A phenylalanine on a helix of the Thermotoga sp. ribonuclease P protein component marked the target site, where it lay among hydrophobic side chains bordered by lysines and arginines. Variants of a 92-residue minibinder were ranked against this surface. All structures and changes in binding described here were computed, and none was measured.

Target sequence: MTESFTRRERLRLRRDFLLIFKEGESLQNEYFVVLFRKNGLDYSRLGIVVKRKFGKATRRNKLKRWVREIFRRNKGVIPKGFDIVVIPRKKLSEEFERVDFWTIREKLLNLLKRIEG

Starting binder sequence: DKELNKTLDKLEKSLGEINDPHSEMIQLKKDIFDVIDDLRKAVKAGDIEEIEKLLKILAEKTYRVTELLGDPGVILVKYLMELRKIIKRKKQ

The binder faced the target mainly with helices 3 and 4. Each round applied one or two swaps to the best binder so far, termed the baseline.

## Round 1: position 66

Model output for p.Thr66Ala indicated greatly impaired binding. In helix 3, Thr66 had rested against target Phe21 and Ile87, whereas the alanine variant could not be placed reliably. The shorter side chain probably left this hydrophobic patch poorly covered, and threonine was retained.

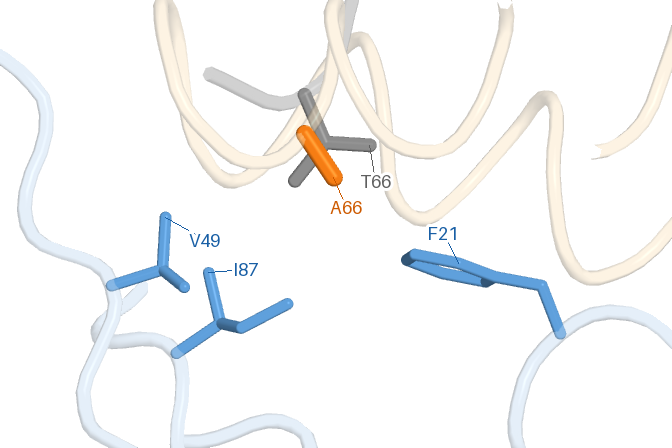
The p.Thr66Ala swap, with the old side chain in gray, the new one in orange and target Phe21, Val49 and Ile87 in blue. Here and below, any dashes link polar atoms that lie close in one sampled model; a bond that most other predictions lack is treated as absent in the text.

## Round 2: positions 68 and 81

Per the model, p.Leu68Ile with p.Met81Arg probably lowered affinity sharply. Binder Leu68 had only grazed target Lys51, while Met81 in helix 4 had lain against target Gly24 and Glu25. The variant had no dependable pose and was set aside, with neither swap separately accountable.

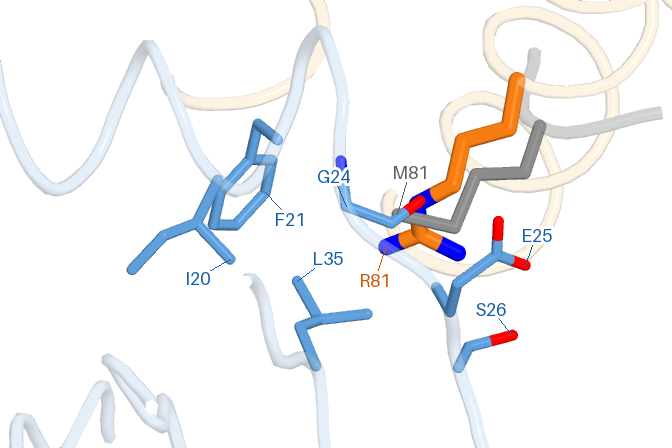
The p.Met81Arg swap with target Phe21, Gly24, Glu25 and their neighbours.

## Round 3: position 69

Relative to the baseline, p.Leu69Glu kept predicted affinity about level. Either residue at this helix 3 position formed a backbone hydrogen bond to target Lys51, which may explain the tolerance. Binder Ala59 lost its contact with target Phe21, and the swap was not adopted.

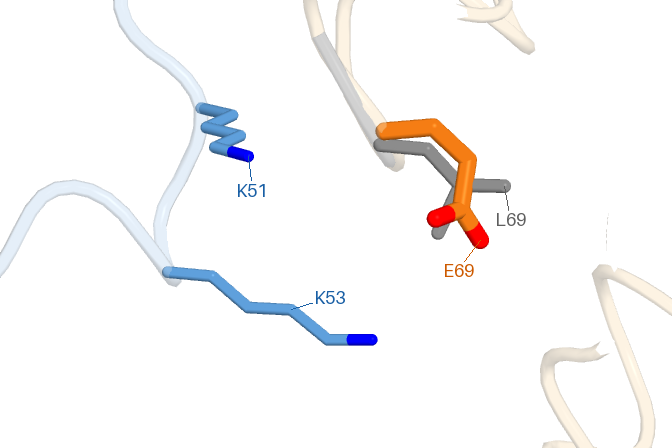
The p.Leu69Glu swap beside target Lys51 and Lys53.

## Round 4: position 81

In silico, p.Met81Lys was expected to lower affinity severely. Methionine's packing against target Gly24 and Glu25 gave way to an uncertain binding mode. Together with the arginine variant, this suggested that a long, positively charged side chain was a poor substitute for a nonpolar one here. Methionine stayed.

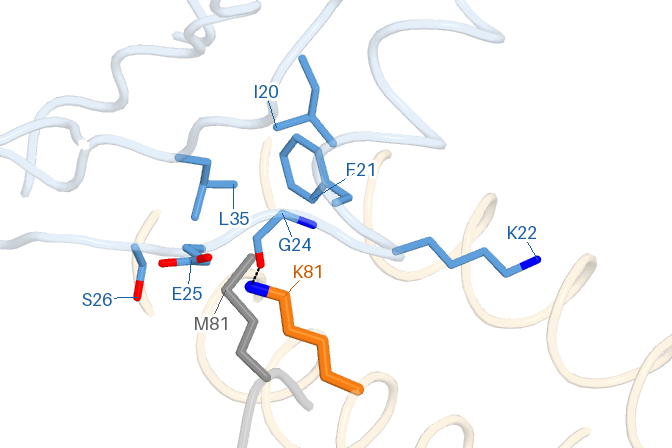
The p.Met81Lys swap among target residues including Phe21, Gly24, Glu25 and Leu35.

## Round 5: position 71

The model returned impaired binding for p.Asp71Ser. Asp71 in helix 4 had formed a salt bridge with target Arg89 and a hydrogen bond to the backbone of target Lys90, packing against both. The variant lacked a reliable pose, plausibly because a short, neutral serine could not replace the carboxylate. Aspartate was kept.

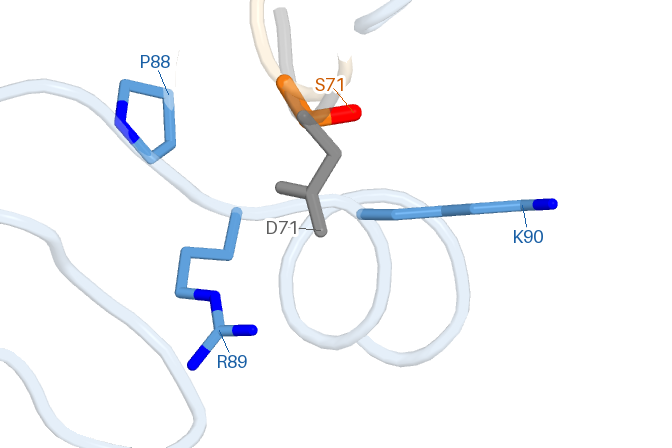
The p.Asp71Ser swap with target Pro88, Arg89 and Lys90.

## Round 6: position 80

According to the model, p.Leu80Trp probably caused a large drop in affinity. Leu80 in helix 4 had made only marginal contact with target Phe21, and no convincing complex emerged with tryptophan. The bulky indole may have lacked room beside the target helix. The baseline stood.

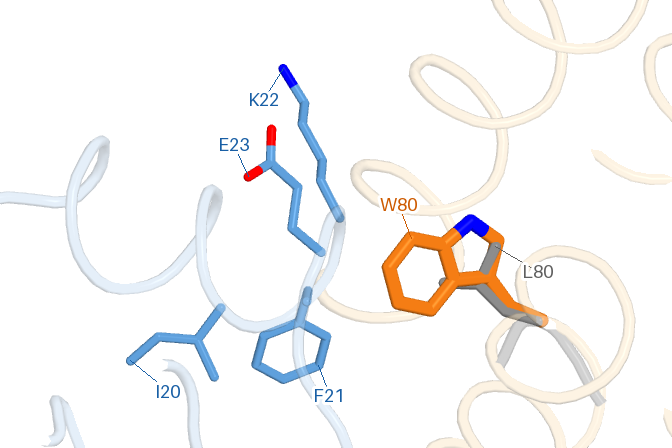
The p.Leu80Trp variant laid onto the earlier design's pose, near target Ile20, Phe21, Lys22 and Glu23.

## Round 7: position 63

Against the baseline, p.Tyr63Asn greatly lowered predicted affinity and was rejected. From helix 3, Tyr63 had packed against target Arg14, Phe17, Leu18 and Phe21, but the variant's placement was uncertain. A small polar amide was presumably ill suited to this largely hydrophobic face.

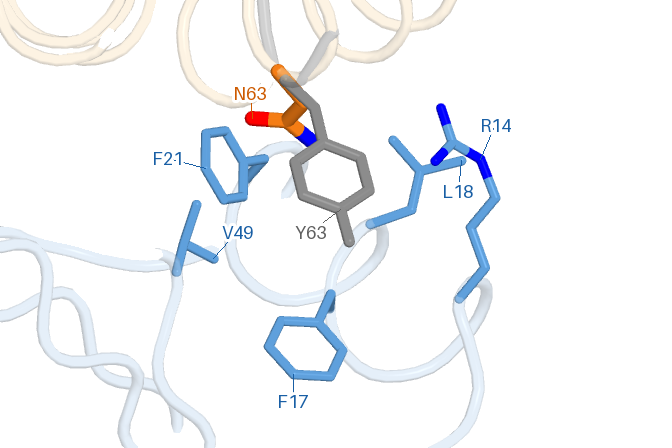
The p.Tyr63Asn variant laid onto the earlier design's pose, with target Arg14, Phe17, Leu18 and Phe21.

## Round 8: position 81

In silico, p.Met81Gly was expected to weaken binding greatly. Glycine removed the side chain that had covered target Gly24 and Glu25, and no trustworthy pose remained. Unwanted charge could therefore not explain every loss at this position; methionine's packing probably mattered, and glycine may also have loosened the helix. The swap was dropped.

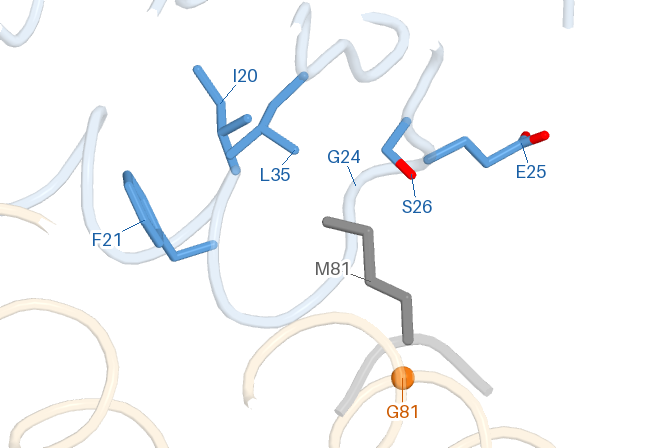
The p.Met81Gly swap facing target Phe21, Gly24, Glu25 and Ser26.

## Round 9: positions 60 and 68

Model output for p.Glu60Tyr with p.Leu68Val showed impaired binding. In helix 3, Glu60 had leaned on target Leu18 and Leu68 had brushed target Lys51. The variant could not be positioned with confidence, so its contacts offered no explanation and the two effects remained unresolved. Neither swap was kept.

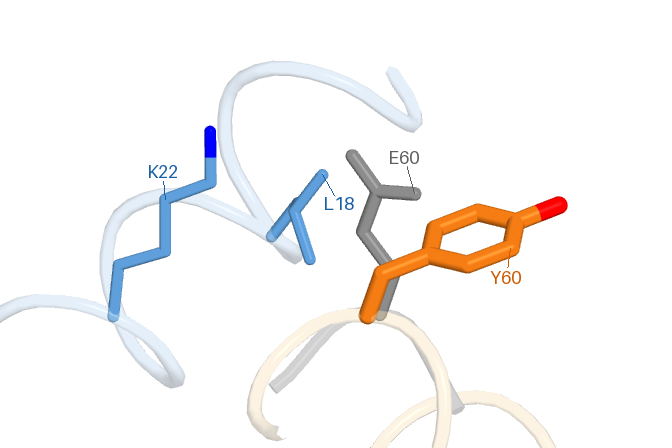
The p.Glu60Tyr swap near target Leu18 and Lys22.

## Round 10: position 84

Per the model, p.Arg84Asn probably boosted affinity by a large margin. Arg84 in helix 4 had hydrogen-bonded to the backbone of target Lys22, Glu23 and Gly24, whereas asparagine simply rested against Lys22. Elsewhere, binder Lys78 gained a hydrogen bond to target Gln28, and binder Leu80 and Met81 settled onto target Lys22 and Phe21, respectively. Binder Ala59 left target Phe21 and Lys22, and binder Glu67 lost its salt bridge to target Arg14.

The shorter side chain may have let helix 4 seat more closely, outweighing the lost bonds. This variant became the baseline.

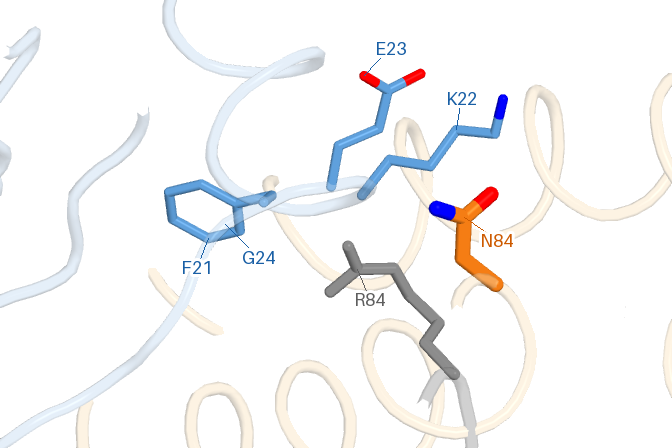
The p.Arg84Asn swap with target Phe21, Lys22, Glu23 and Gly24.

## Round 11: positions 22 and 63

Compared with the new baseline, p.His22Asp with p.Tyr63Leu raised predicted affinity. Binder position 22, in a loop, only skimmed target Arg52 before and after. Leu63 preserved tyrosine's packing against target Arg14, Leu18 and Phe21, though not Phe17. Binder Glu67 regained its salt bridge to target Arg14, and binder Asn84 gained a hydrogen bond to target Lys22.

Leucine plausibly supplied the nonpolar surface that asparagine had lacked at position 63, and aspartate may have suited the basic surroundings. Neither could be credited alone, and both were carried forward.

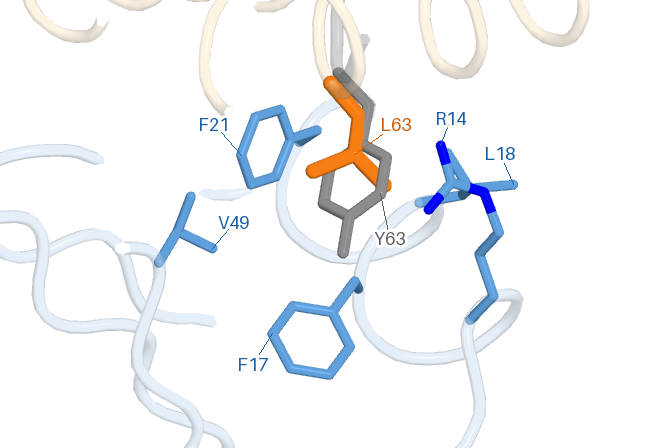
The p.Tyr63Leu swap opposite target Arg14, Phe17, Leu18 and Phe21.

## Round 12: position 56

In silico, p.Lys56Ala was expected to leave affinity essentially unaltered. Lys56 in helix 3 had lain against target Lys22, while alanine made no lasting contact, and the hydrogen bond from binder Asn84 to Lys22 also disappeared. These interactions seemed to contribute little on balance. The baseline was unchanged.

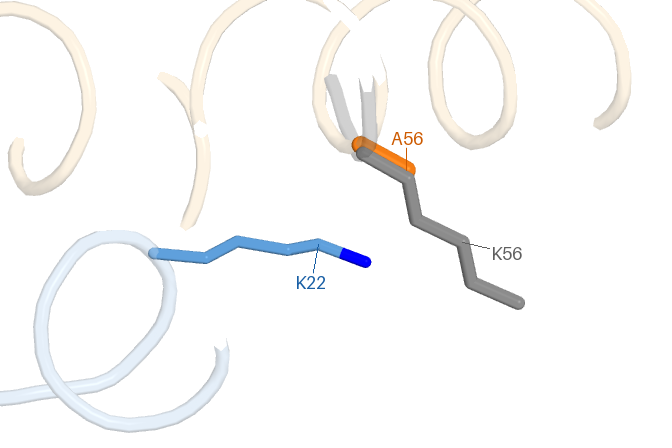
The p.Lys56Ala swap beside target Lys22.

## Round 13: position 70

For p.Gly70Glu, the model reported severely impaired binding. The loop glycine had scarcely reached target Lys51. Glutamate formed a salt bridge with that lysine, hydrogen-bonded to target Ser93 and packed against target Lys51, Arg89 and Lys90, while binder Leu80 gained contact with target Phe21.

However, binder Thr66 came away from target Phe21 and Ile87, and binder Lys78 lost its bond to target Gln28. Accommodating glutamate probably shifted the binder, trading central packing for polar contacts at the edge. Glycine was retained.

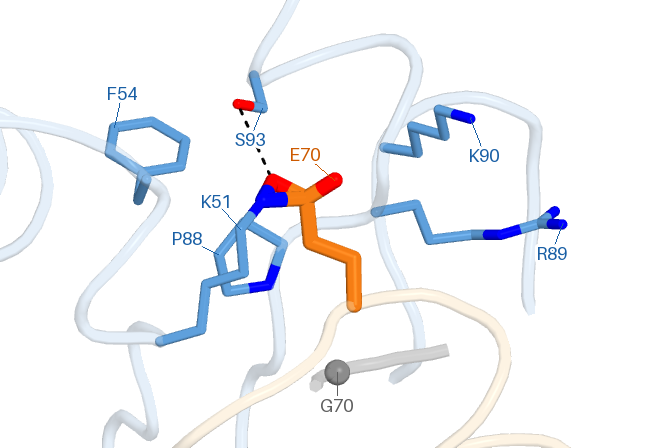
The p.Gly70Glu swap among target Lys51, Arg89, Lys90 and Ser93.

## Round 14: position 69

By the model's estimate, p.Leu69Asp probably lowered affinity. Leu69 made only glancing contact with target Lys51 in this baseline, and aspartate formed a salt bridge to it. Binder Asp71 gained packing against target Lys90, while binder Asn84 lost its hydrogen bond to target Lys22.

These contacts did not readily explain the decline. Since glutamate had been tolerated, aspartate's shorter reach or weaker helix preference seemed a likelier cause than charge. The swap was discarded.

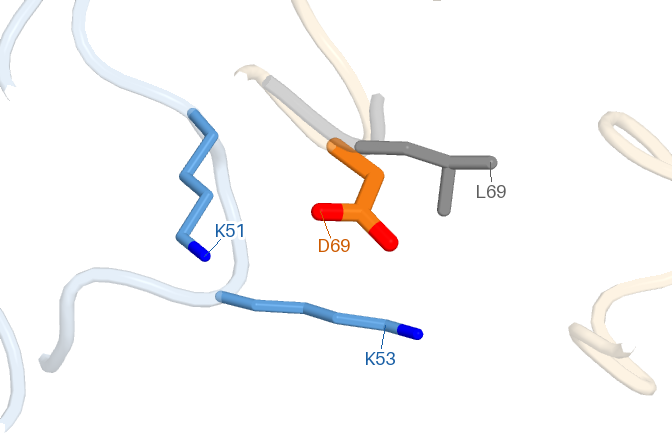
The p.Leu69Asp swap with target Lys51 and Lys53.

## Round 15: position 78

With p.Lys78Tyr, predicted affinity stayed near baseline. Tyrosine maintained the hydrogen bond from helix 4 to target Gln28 and added packing against Ser26 on the target strand. Either side chain apparently satisfied Gln28, and the extra contact brought no evident benefit. Lysine remained.

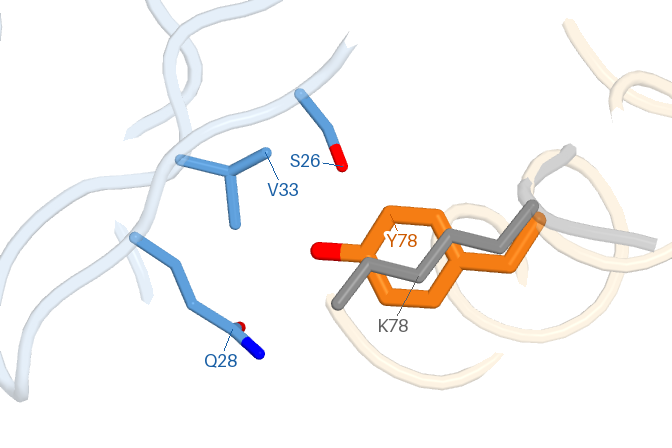
The p.Lys78Tyr swap near target Ser26, Gln28 and Val33.

## Round 16: position 80

In silico, p.Leu80Gly was expected to raise affinity. Leucine had rested on target Lys22, whereas glycine only brushed target Phe21. In helix 3, Leu58 and Ala59 gained packing against Phe21, and Leu63 exchanged target Leu18 for Phe17. Binder Glu60 lost its contact with Leu18 and a salt bridge to target Arg14.

Removing bulk may have let the target's aromatic rings settle between the binder helices, consistent with the earlier tryptophan result. The swap joined the baseline.

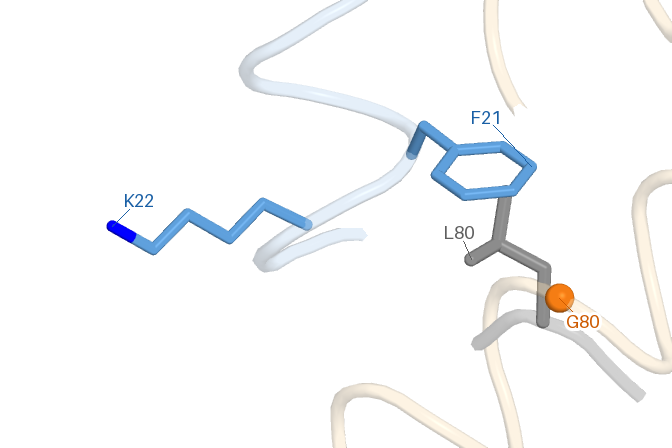
The p.Leu80Gly swap beside target Phe21 and Lys22.

## Round 17: position 69

On the updated baseline, p.Leu69Glu again held predicted affinity about level and was not adopted. Leucine and glutamate both made only slight contact with target Lys51, suggesting that a nearby opposite charge was not enough to create a useful interaction.

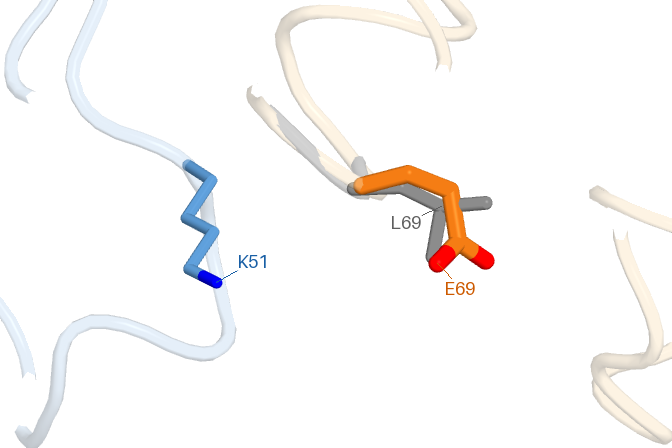
The p.Leu69Glu swap with target Lys51.

## The resulting design

The best design overall came from round 16 and carried p.His22Asp, p.Tyr63Leu, p.Leu80Gly and p.Arg84Asn. It ranked far above the start in predicted binding, and its interface was modelled with confidence.

Final binder sequence: DKELNKTLDKLEKSLGEINDPDSEMIQLKKDIFDVIDDLRKAVKAGDIEEIEKLLKILAEKTLRVTELLGDPGVILVKYGMELNKIIKRKKQ

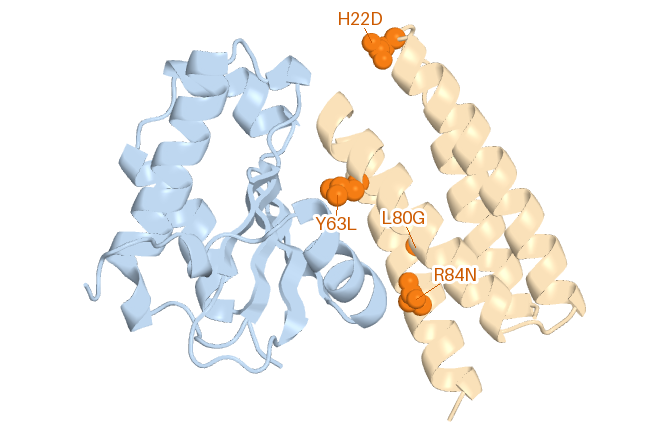
The whole final complex, with the target in pale blue, the binder in pale orange and side chains that differ from the start as orange spheres.

## What the predictions favored

The predictions favored a hydrophobic centre built from small and medium side chains. Binder Leu58, Ala59, Val77 and Met81 surrounded target Phe21, and Ala59, Leu63 and Val77 met target Phe17. Binder Thr66 and Val74 covered target Ile87, with Val74 also reaching target Val33. Close to this centre, less bulk was preferred, with glycine at binder position 80 and asparagine at 84, the latter hydrogen-bonding to the backbone of target Phe21.

Around the centre, the favored design set acidic side chains against the basic rim: binder Asp20, Glu67 and Asp71 paired with target Lys53, Arg14 and Arg89, respectively, although only Asp71 was probed by a swap. Binder Lys85 paired with target Glu25, and either lysine or tyrosine at binder position 78 supplied a hydrogen bond to target Gln28.

Within the binder, the predictions disfavored alanine at 66, a small polar residue at 63, loss of the carboxylate at 71, a large aromatic at 80, and lysine or glycine at 81. They also disfavored aspartate at 69 and glutamate at 70, even though each added a salt bridge. For this target, they favored preserving the fit around its Phe21 and Ile87 over adding charged contacts at the rim.